# Designing a minibinder against a SnoaL-like protein

The target is a SnoaL-like domain-containing protein from Bacteroidota.

Target sequence: MPDNKAIIEKFYTSFQQLDAGGMNSCYSEDIVFSDPVFMILKGDEVRAMWAMLCTTAKSFSLSFSDIELLDEEYVTCKWQAVYVFSKTGHKVTNNVKAYMRIIDGKITEHSDAFRLSTWIGQALGWKGVLFGWTGLVKKKVQRTARESLLKYMEVNGE

Starting binder sequence: DNYEDNLTEEALEILMSLAEVLMKNGVSIDRAKKIVKYVVREAKGNKEKMKKLADKHKKLAKQ

Backbone model:
């Protein structure tokens, strides 16, 4: 049986080094990813998202802990990222719980859970603090993130 | 905390104007957040009522 804990450790140690290649090597070809910002991404979209985030990261640090093997396929992990959000210059501390499904030594499903309104309040200044709980601001953040990813993929898909 | 909110862009602009006036007149960001949420709740989706409540709180903050 493959060592699923080691796979998660490789993923997050690669992330600590901003090594998107190392992160993406842990994924199956048909990876399905979700989080509150990008919603659902598949395959090359996921790999490009990590590449984009690692390329644009500023003052980035990450710790991870509490790797739990729920069963032979499912693992959870808690991680914290601290960084400067490049679009606004505001410091973000994001506390995330990851849920991953691992089949034959590859991550096939990956869901990151965190509260979007908390992230918006840190990233967007006083407007985020006061209005980040609104659906309108959340949708704009989600749309902007998706547009950035699509543009990144167009430039780097040569 | 986010899913019951049906604010329009017009409503958001009214509320952002309110928040700006509150903070320029010394109201803390935490207190401004409470006032904004109160105005949203009391307006009950009525834009004219929201503007009247926002204007009332702007006036009180300037006193």
């Amino acid at each position: 049986m493959p060592d699923n804990k080691a796979i998660i450790e490789k993923f997050y140690t690669s992330f600590q080094q901003l090594d998107a290649g190392g992160m993406n090597s842990c994924y199956s070809e048909d990876i399905v990813f979700s989080d509150p910002v990008f919603m659902i991404l598949k395959g090359d979209e996921v790999r490009a998202m990590w590449a984009m985030l690692c390329t644009t990261a500023k003052s980035f640090s990450l710790s991870f802990s509490d790797i739990e093997l729920l069963d032979e396929e499912y693992v959870t992990c808690k991680w914290q990222a601290v960084y400067v959000f490049s679009k606004t210059g505001h410091k973000v501390t994001n506390n995330v719980k990851a849920y991953m499904r691992i089949i034959d030594g590859k991550i096939t499903e990956h869901s990151d859970a965190f509260r979007l309104s908390t992230w918006i309040g840190q990233a967007l200044g006083w407007k985020g603090v006061l209005f980040g709980w609104t659906g309108l601001v959340k949708k704009k953040v989600q749309r902007t993130a998706r547009e950035s990813l699509l543009k990144y993929m167009e430039v780097n898909g040569e | 905390d986010n899913y019951e909110d049906n604010l329009t862009e017009e409503a958001l602009e009214i509320l952002m104007s309110l928040a700006e006036v509150l903070m320029k007149n010394g109201v803390s960001i935490d207190r401004a957040k409470k006032i904004v949420k109160y105005v949203v709740r009391e307006a009950k989706g009525n834009k004219e009522k929201m503007k009247k409540l926002a204007d009332k709180h702007k006036k009180l903050a300037k006193q």

Every structure and outcome here is a computed prediction, and none rests on measurement.

## The opening loop and first helix

Do aspartate in place of the binder's Asn2, tyrosine in place of Leu7 and lysine in place of Met16 hurt binding?

Yes, they hurt predicted binding. In the starting design, Leu7 rests on target Thr134 and Met16 lies against target Lys127 and Phe131, while Asn2 has no lasting contact. The mutant cannot be placed reliably on the target. Lysine at 16 would put a positive charge beside another, a plausible cost, though the edits are not tested separately. The starting design remains the template, the best design so far and the base for new edits.

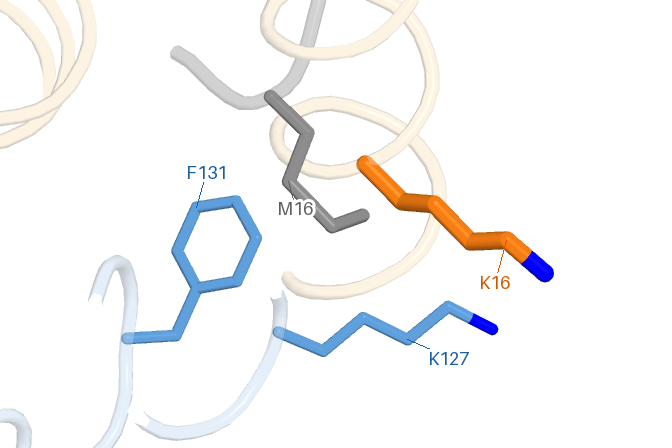
Lysine in place of Met16 near target Lys127 and Phe131, with the old side chain gray, the new one orange and target residues blue. In every panel, a dashed line is a polar contact in that particular model; the description keeps to bonds found in a majority of the models.

Is proline in place of the binder's Glu9 helpful, harmful or neutral?

It is predicted to be neutral. Glu9, in the loop, only grazes target Leu136, so there may be little to lose. The mutant's position on the target is uncertain, and the edit is not kept.

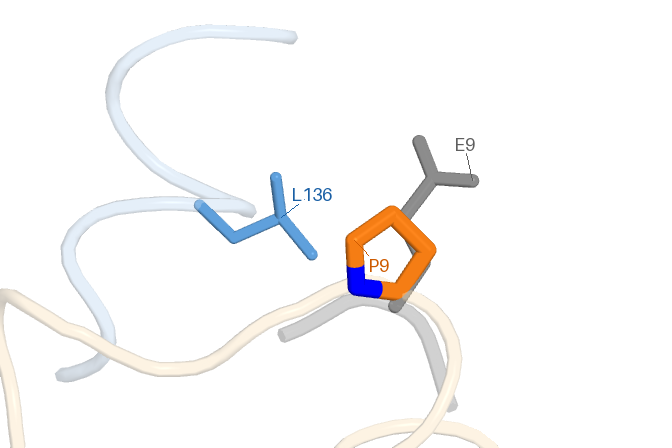
Proline in place of Glu9, beside target Leu136.

A mutant with glutamate in place of Asp1, alanine in place of Leu7 and isoleucine in place of Leu12 binds better than the template: agree or disagree?

Disagree; it is predicted to bind worse and is set aside. Binder Asp1 has no stable contact, but Leu7 meets target Thr134 and Leu12 sits against target Phe131 and Leu136. Alanine removes nonpolar surface, and isoleucine branches closer to the backbone than leucine. Either could loosen the fit, but no dependable model of the complex shows which.

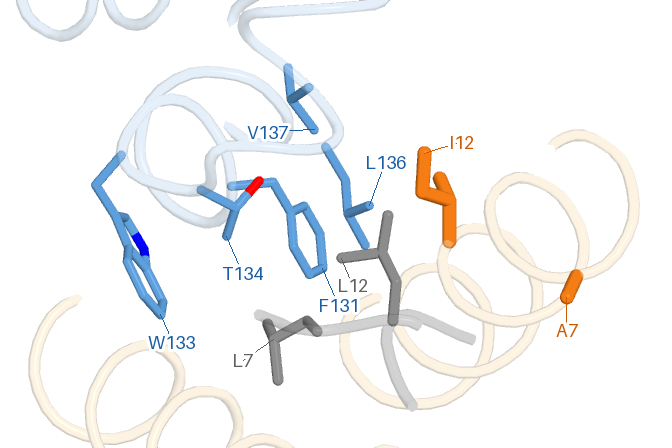
Isoleucine in place of Leu12 and alanine in place of Leu7, with target Phe131, Thr134 and Leu136.

How does tryptophan in place of the binder's Asp1 alter the interaction?

It leaves the predicted interaction essentially unaltered. Neither residue settles on the target from this end of the chain, so the large ring apparently goes unused. Binder Lys37 loses its contact with target Trp133 at no evident net cost. The template stays.

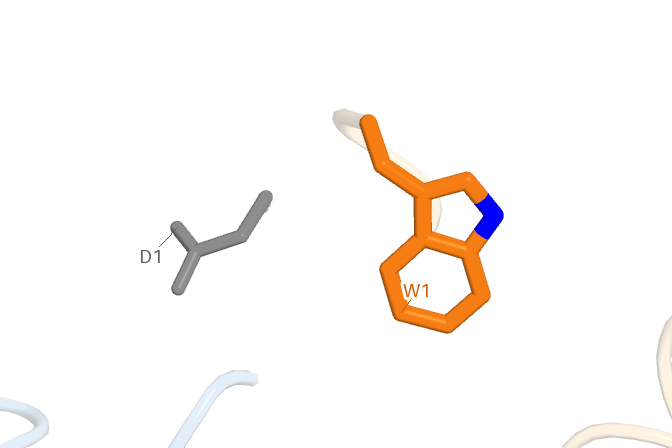
Tryptophan in place of Asp1, with the old binder laid onto the new pose and no target residue close enough to draw.

Do tyrosine in place of Glu9, valine in place of Leu12 and alanine in place of Leu15 hurt the binder?

Yes, binding is predicted to weaken, and the edits are dropped. Both leucines reach from the first helix to target Phe131, and Leu12 also meets target Leu136, which Glu9 just brushes. Shorter side chains would probably cover this hydrophobic patch less well, though the mutant's placement is too uncertain to confirm it.

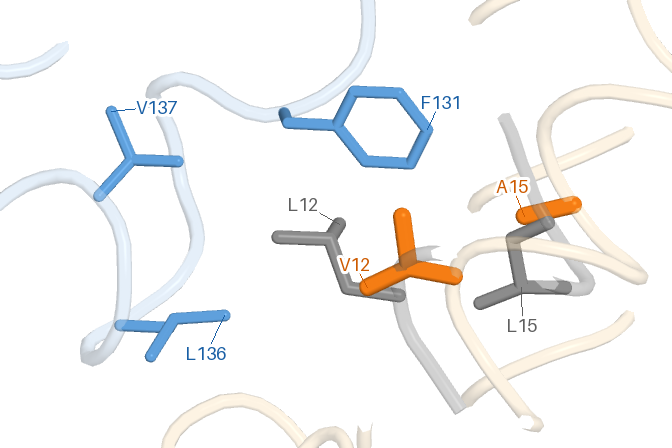
Valine in place of Leu12 and alanine in place of Leu15, with target Phe131, Leu136 and Val137.

## The surface from target Leu130 to Gly135

Does isoleucine in place of the binder's Val36 rate as helpful, harmful or neutral?

It helps predicted binding. Val36, on the second helix, touches target Phe131. Isoleucine, one carbon larger, keeps that contact and reaches target Leu130 too. Binder Ala32 also comes against target Leu130, and binder Asp5 now uses its own backbone to hydrogen-bond with that of target Gly135. The gain belongs to this single edit, probably through fuller hydrophobic packing, and the mutant becomes the template.

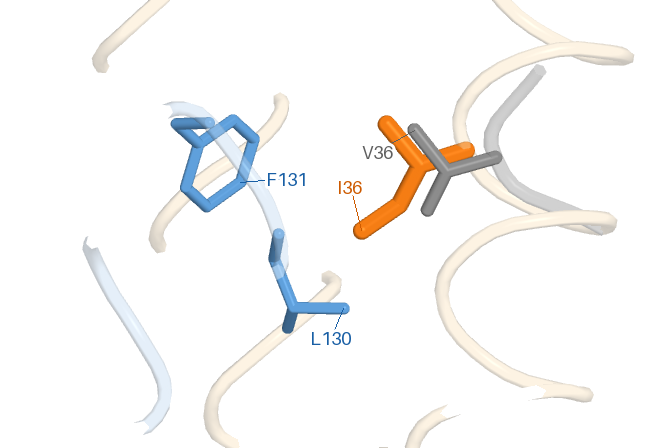
Isoleucine in place of Val36, with target Leu130 and Phe131.

Aspartate in place of Glu4 and isoleucine in place of Leu15 make a better binder than the template: agree or disagree?

Disagree; predicted binding is worse, and neither edit is kept. In the template, Glu4 lies against target Trp133 and Leu15 against target Phe131. Aspartate has less reach and isoleucine a different shape, so either might fit its aromatic partner poorly. The mutant has no trustworthy bound arrangement to inspect.

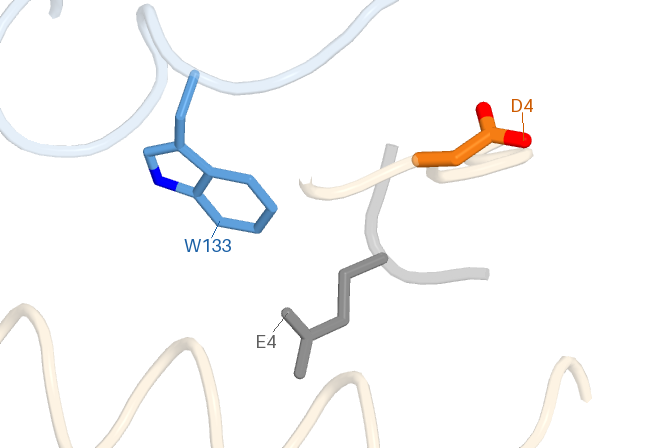
Aspartate in place of Glu4 near target Trp133, with the mutant laid onto the template's pose.

How do aspartate in place of Glu4, tyrosine in place of Asp5 and glycine in place of Ala32 alter the binder's interaction?

The predicted interaction is diminished, so the template stands. Asp4 does not hold on to target Trp133 as Glu4 does. Tyr5 only skims target Gly135, without the backbone hydrogen bond, and Gly32, lacking alanine's methyl group, hardly reaches target Leu130. Any of these losses could contribute.

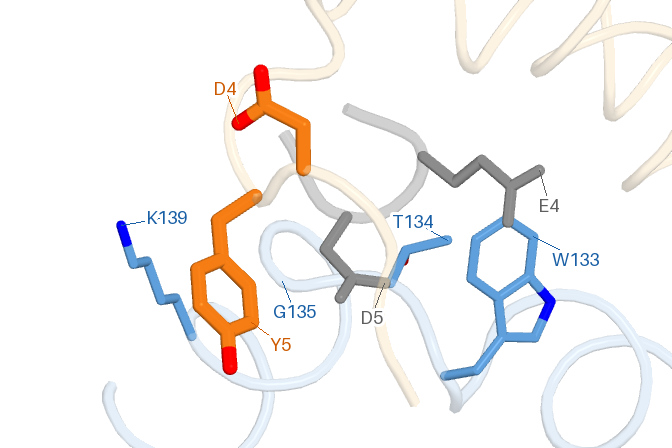
Tyrosine in place of Asp5 and aspartate in place of Glu4, with target Trp133, Thr134, Gly135 and Lys139.

## The helix faces around target Phe131

Do phenylalanine in place of the binder's Leu12 and lysine in place of Glu13 hurt binding?

No, they are predicted to help, and both enter the template. Phe12 keeps leucine's contacts with target Phe131 and Leu136 and extends to target Val137, while binder Met16 gains target Trp126. Position 13 has no steady partner before or after. The larger ring spreading over a nonpolar patch is thus the likelier cause, although it is not tested alone.

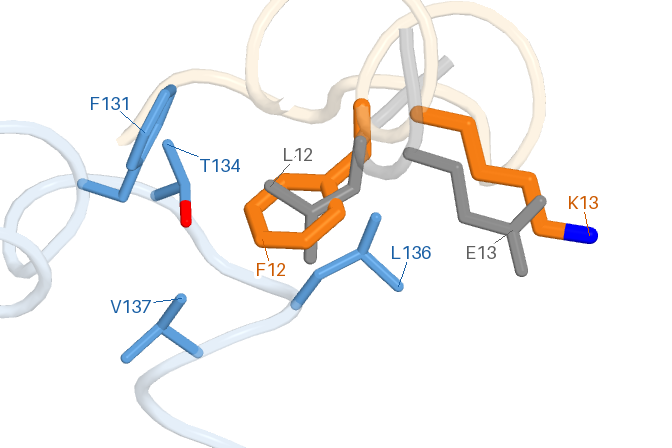
Phenylalanine in place of Leu12 and lysine in place of Glu13, with target Phe131, Leu136 and Val137.

Are histidine in place of the binder's Leu15 and isoleucine in place of Glu20 helpful, harmful or neutral?

They hurt predicted binding and are discarded. His15 still meets target Phe131 but is more polar than leucine, and Ile20 retains little of glutamate's contact with target Trp126. Binder Ala19 and Lys33 lose target Trp126 and Leu130, respectively. A new contact between binder Val40 and target Trp133 apparently does not compensate.

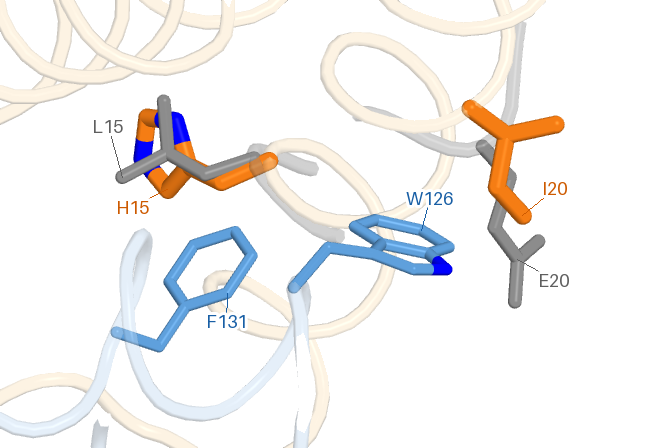
Histidine in place of Leu15 and isoleucine in place of Glu20, with target Trp126 and Phe131.

Glutamate in place of both Asp1 and Ile36 gives a better binder than the template: agree or disagree?

Disagree; it is predicted to bind far worse, with no reliable placement, and the template is unchanged. Binder Asp1 forms a salt bridge with target Lys138 in the template, and glutamate at least preserves that charge. The stronger suspect is position 36, where a charge replaces a hydrocarbon side chain nestled against target Leu130 and Phe131.

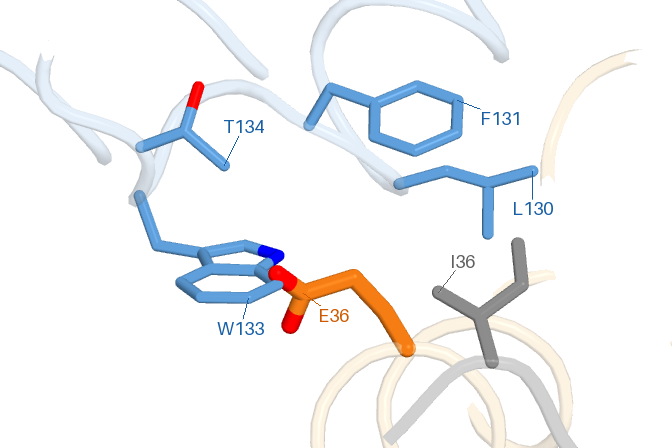
Glutamate in place of Ile36 near target Leu130 and Phe131, with the mutant laid onto the template's pose.

How do valine in place of Ile36, leucine in place of Met50 and glutamine in place of His57 alter the binder's interaction?

The modelled interaction is diminished, and the edits are not retained. Val36 loses target Leu130 and only brushes target Phe131 and Trp133, consistent with isoleucine's earlier advantage. Positions 50 and 57, on the third helix, have no lasting target contact in either design, though indirect effects remain possible.

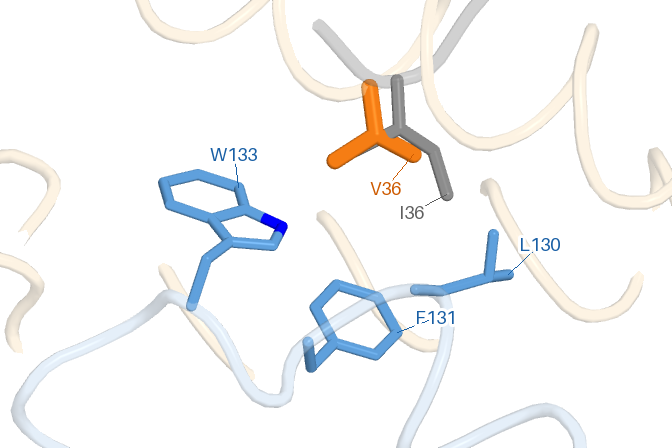
Valine in place of Ile36, with target Leu130, Phe131 and Trp133.

## The interface rim and the helices behind it

Do tyrosine in place of Asn6, valine in place of Leu7 and leucine in place of Met23 hurt the binder?

No, they help predicted binding, and this mutant becomes the template. Val7 still meets target Thr134, Leu23 still meets target Trp126, and position 6 stays unengaged. Elsewhere, binder Glu4 gains a backbone hydrogen bond with target Gly135 and Val40 reaches target Trp133, while Phe12 loses target Val137 and Ala19 and Glu20 lose target Trp126. The loop may sit more favorably, but no single edit can be credited.

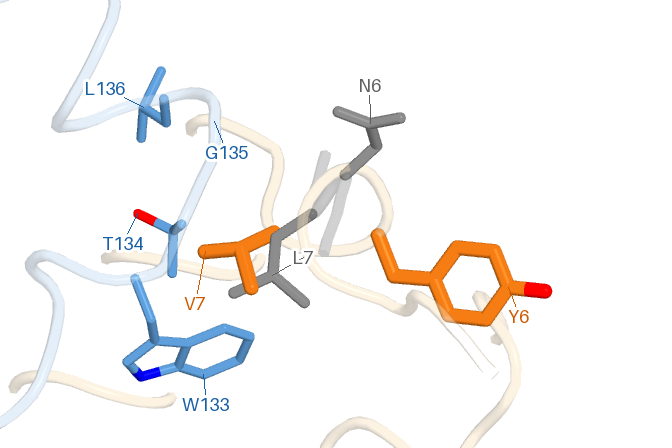
Valine in place of Leu7 and tyrosine in place of Asn6, with target Trp133, Thr134, Gly135 and Leu136.

Are leucine in place of the binder's Val7 and methionine in place of both Ala19 and Lys33 helpful, harmful or neutral?

They hurt predicted binding severely and are dropped. In the template, these positions touch target Thr134, Phe131 and Leu130, respectively; the mutant cannot be positioned with confidence. Earlier templates carry Leu7, so suspicion falls on the methionines. One possibility is that a long side chain overcrowds the space that small Ala19 occupies.

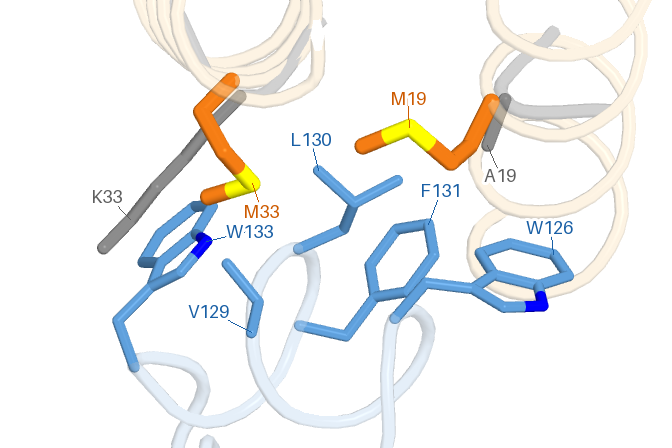
Methionine in place of Lys33 and Ala19 near target Trp126, Leu130 and Phe131, with the mutant laid onto the template's pose.

Arginine in place of His57 makes a better binder than the template: agree or disagree?

Disagree; predicted binding is far worse, so histidine stays. His57 has no steady contact with the target, and the mutant yields no dependable complex, so contacts do not explain the result. An effect on the binder's own fold is conceivable.

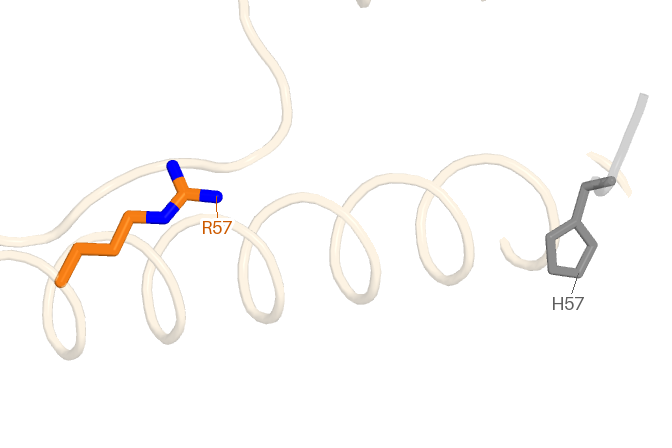
Arginine in place of His57, with the mutant laid onto the template's pose and no target residue close enough to draw.

How do lysine in place of Glu4, glutamate in place of Thr8 and proline in place of Val40 alter the binder's interaction?

The predicted interaction is greatly diminished, and the template stands. Glu4 lies against target Trp133 and Thr134, hydrogen-bonds through its backbone to target Gly135 and forms a salt bridge with target Lys138. Lysine reverses the charge and keeps none of this. Pro40 loses target Trp133 and may distort the second helix, Glu8 loses a faint touch on target Leu136, and Ile36 parts from target Leu130. The damage may well be shared.

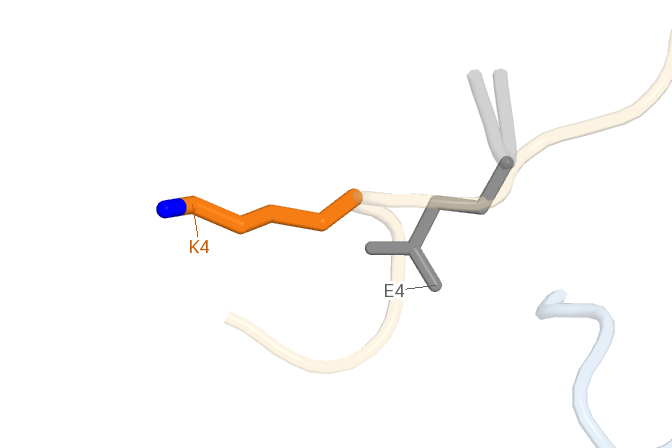
Lysine in place of Glu4, with the old binder laid onto the new pose and no target residue close enough to draw.

Do glutamine in place of the binder's Glu9 and leucine in place of Lys33 hurt binding?

No, predicted binding is essentially unchanged, and the edits are not carried forward. Gln9 touches target Leu136 more lightly than glutamate does. Leu33 rests on target Leu130 just as lysine does, suggesting that lysine's hydrocarbon stem already supplies the nonpolar surface needed.

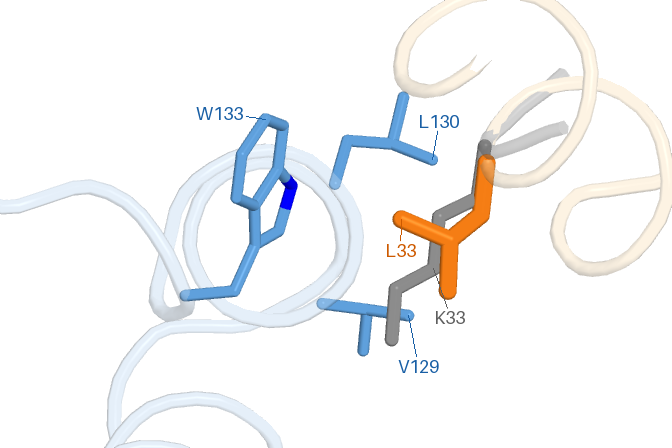
Leucine in place of Lys33, with target Val129, Leu130 and Trp133.

Are methionine in place of the binder's Leu23 and arginine in place of both Lys52 and Lys59 helpful, harmful or neutral?

They are computed to be neutral, and the template stays. Methionine and leucine both lie against target Trp126, which seems to accept either nonpolar partner. The third-helix arginines preserve the charge of the lysines and, like them, do not engage the target.

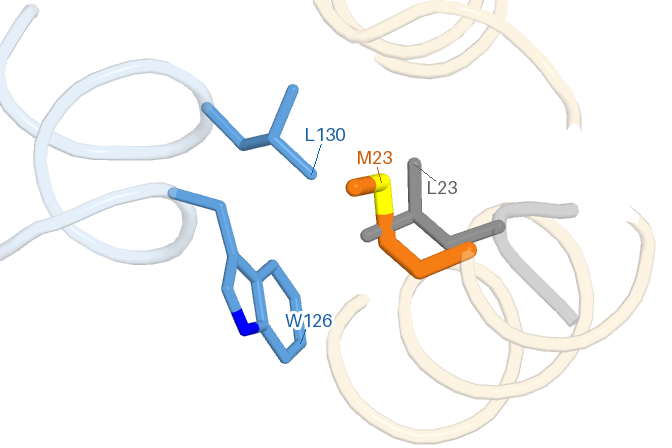
Methionine in place of Leu23, with target Trp126 and Leu130.

Serine in place of Thr8, proline in place of Lys13 and glutamate in place of Ser17 make a better binder than the template: agree or disagree?

Agree; the mutant is predicted to bind better and becomes the template. Ser8 grazes target Leu136 as threonine does, and positions 13 and 17 still lack stable target contacts. Binder Phe12 regains target Val137, while Val7 loses target Thr134. The edited residues' own contacts do not explain the gain, which may reflect a shift in the first helix.

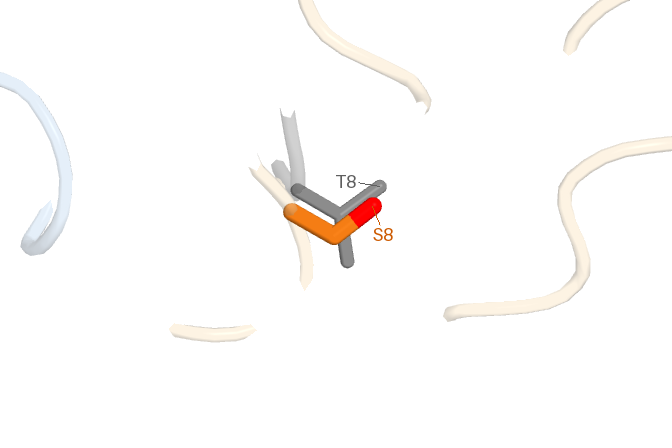
Serine in place of Thr8, with no target residue close enough to draw.

## The whole interface

This last template is the best design overall and is predicted to bind far better than the start, with a confidently modelled interface. It carries forward Tyr6, Val7, Ser8, Phe12, Pro13, Glu17, Leu23 and Ile36.

Final binder sequence: DNYEDYVSEEAFPILMELAEVLLKNGVSIDRAKKIIKYVVREAKGNKEKMKKLADKHKKLAKQ

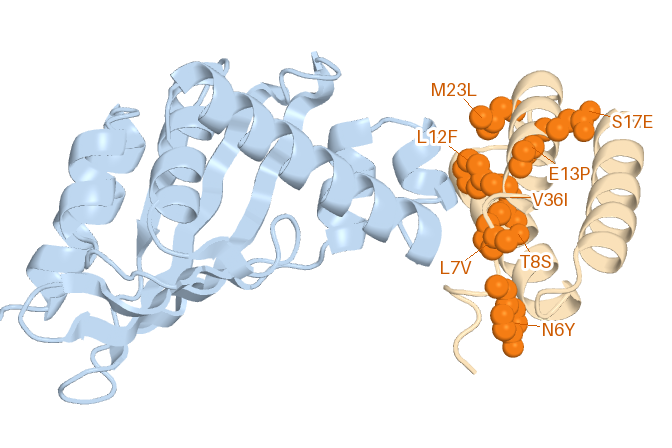
The final complex, with the target pale blue, the binder pale orange and side chains that differ from the start as orange spheres.

The predictions favor a closely fitted hydrophobic face against the target's stretch from Trp126 to Val137. The clearest preference is isoleucine at binder position 36, spanning target Leu130 and Phe131. Combined edits also point to phenylalanine at 12, with Leu15, Met16 and a small Ala19 around target Phe131. Leucine or methionine at 23 suits target Trp126, Ala32 and a hydrocarbon stretch at 33 cover target Leu130, and Val40 meets target Trp133. In the loop, the predictions favor glutamate at 4, which combines contact with target Trp133, a backbone hydrogen bond to target Gly135 and a salt bridge to target Lys138.

They disfavor arginine at 57, even though that position lies outside the interface. Less certainly, because these edits come in groups, they also argue against a charge at 16 or 36, aspartate or lysine at 4, valine or isoleucine at 12, replacing Leu15, bulk at 19 and proline at 40.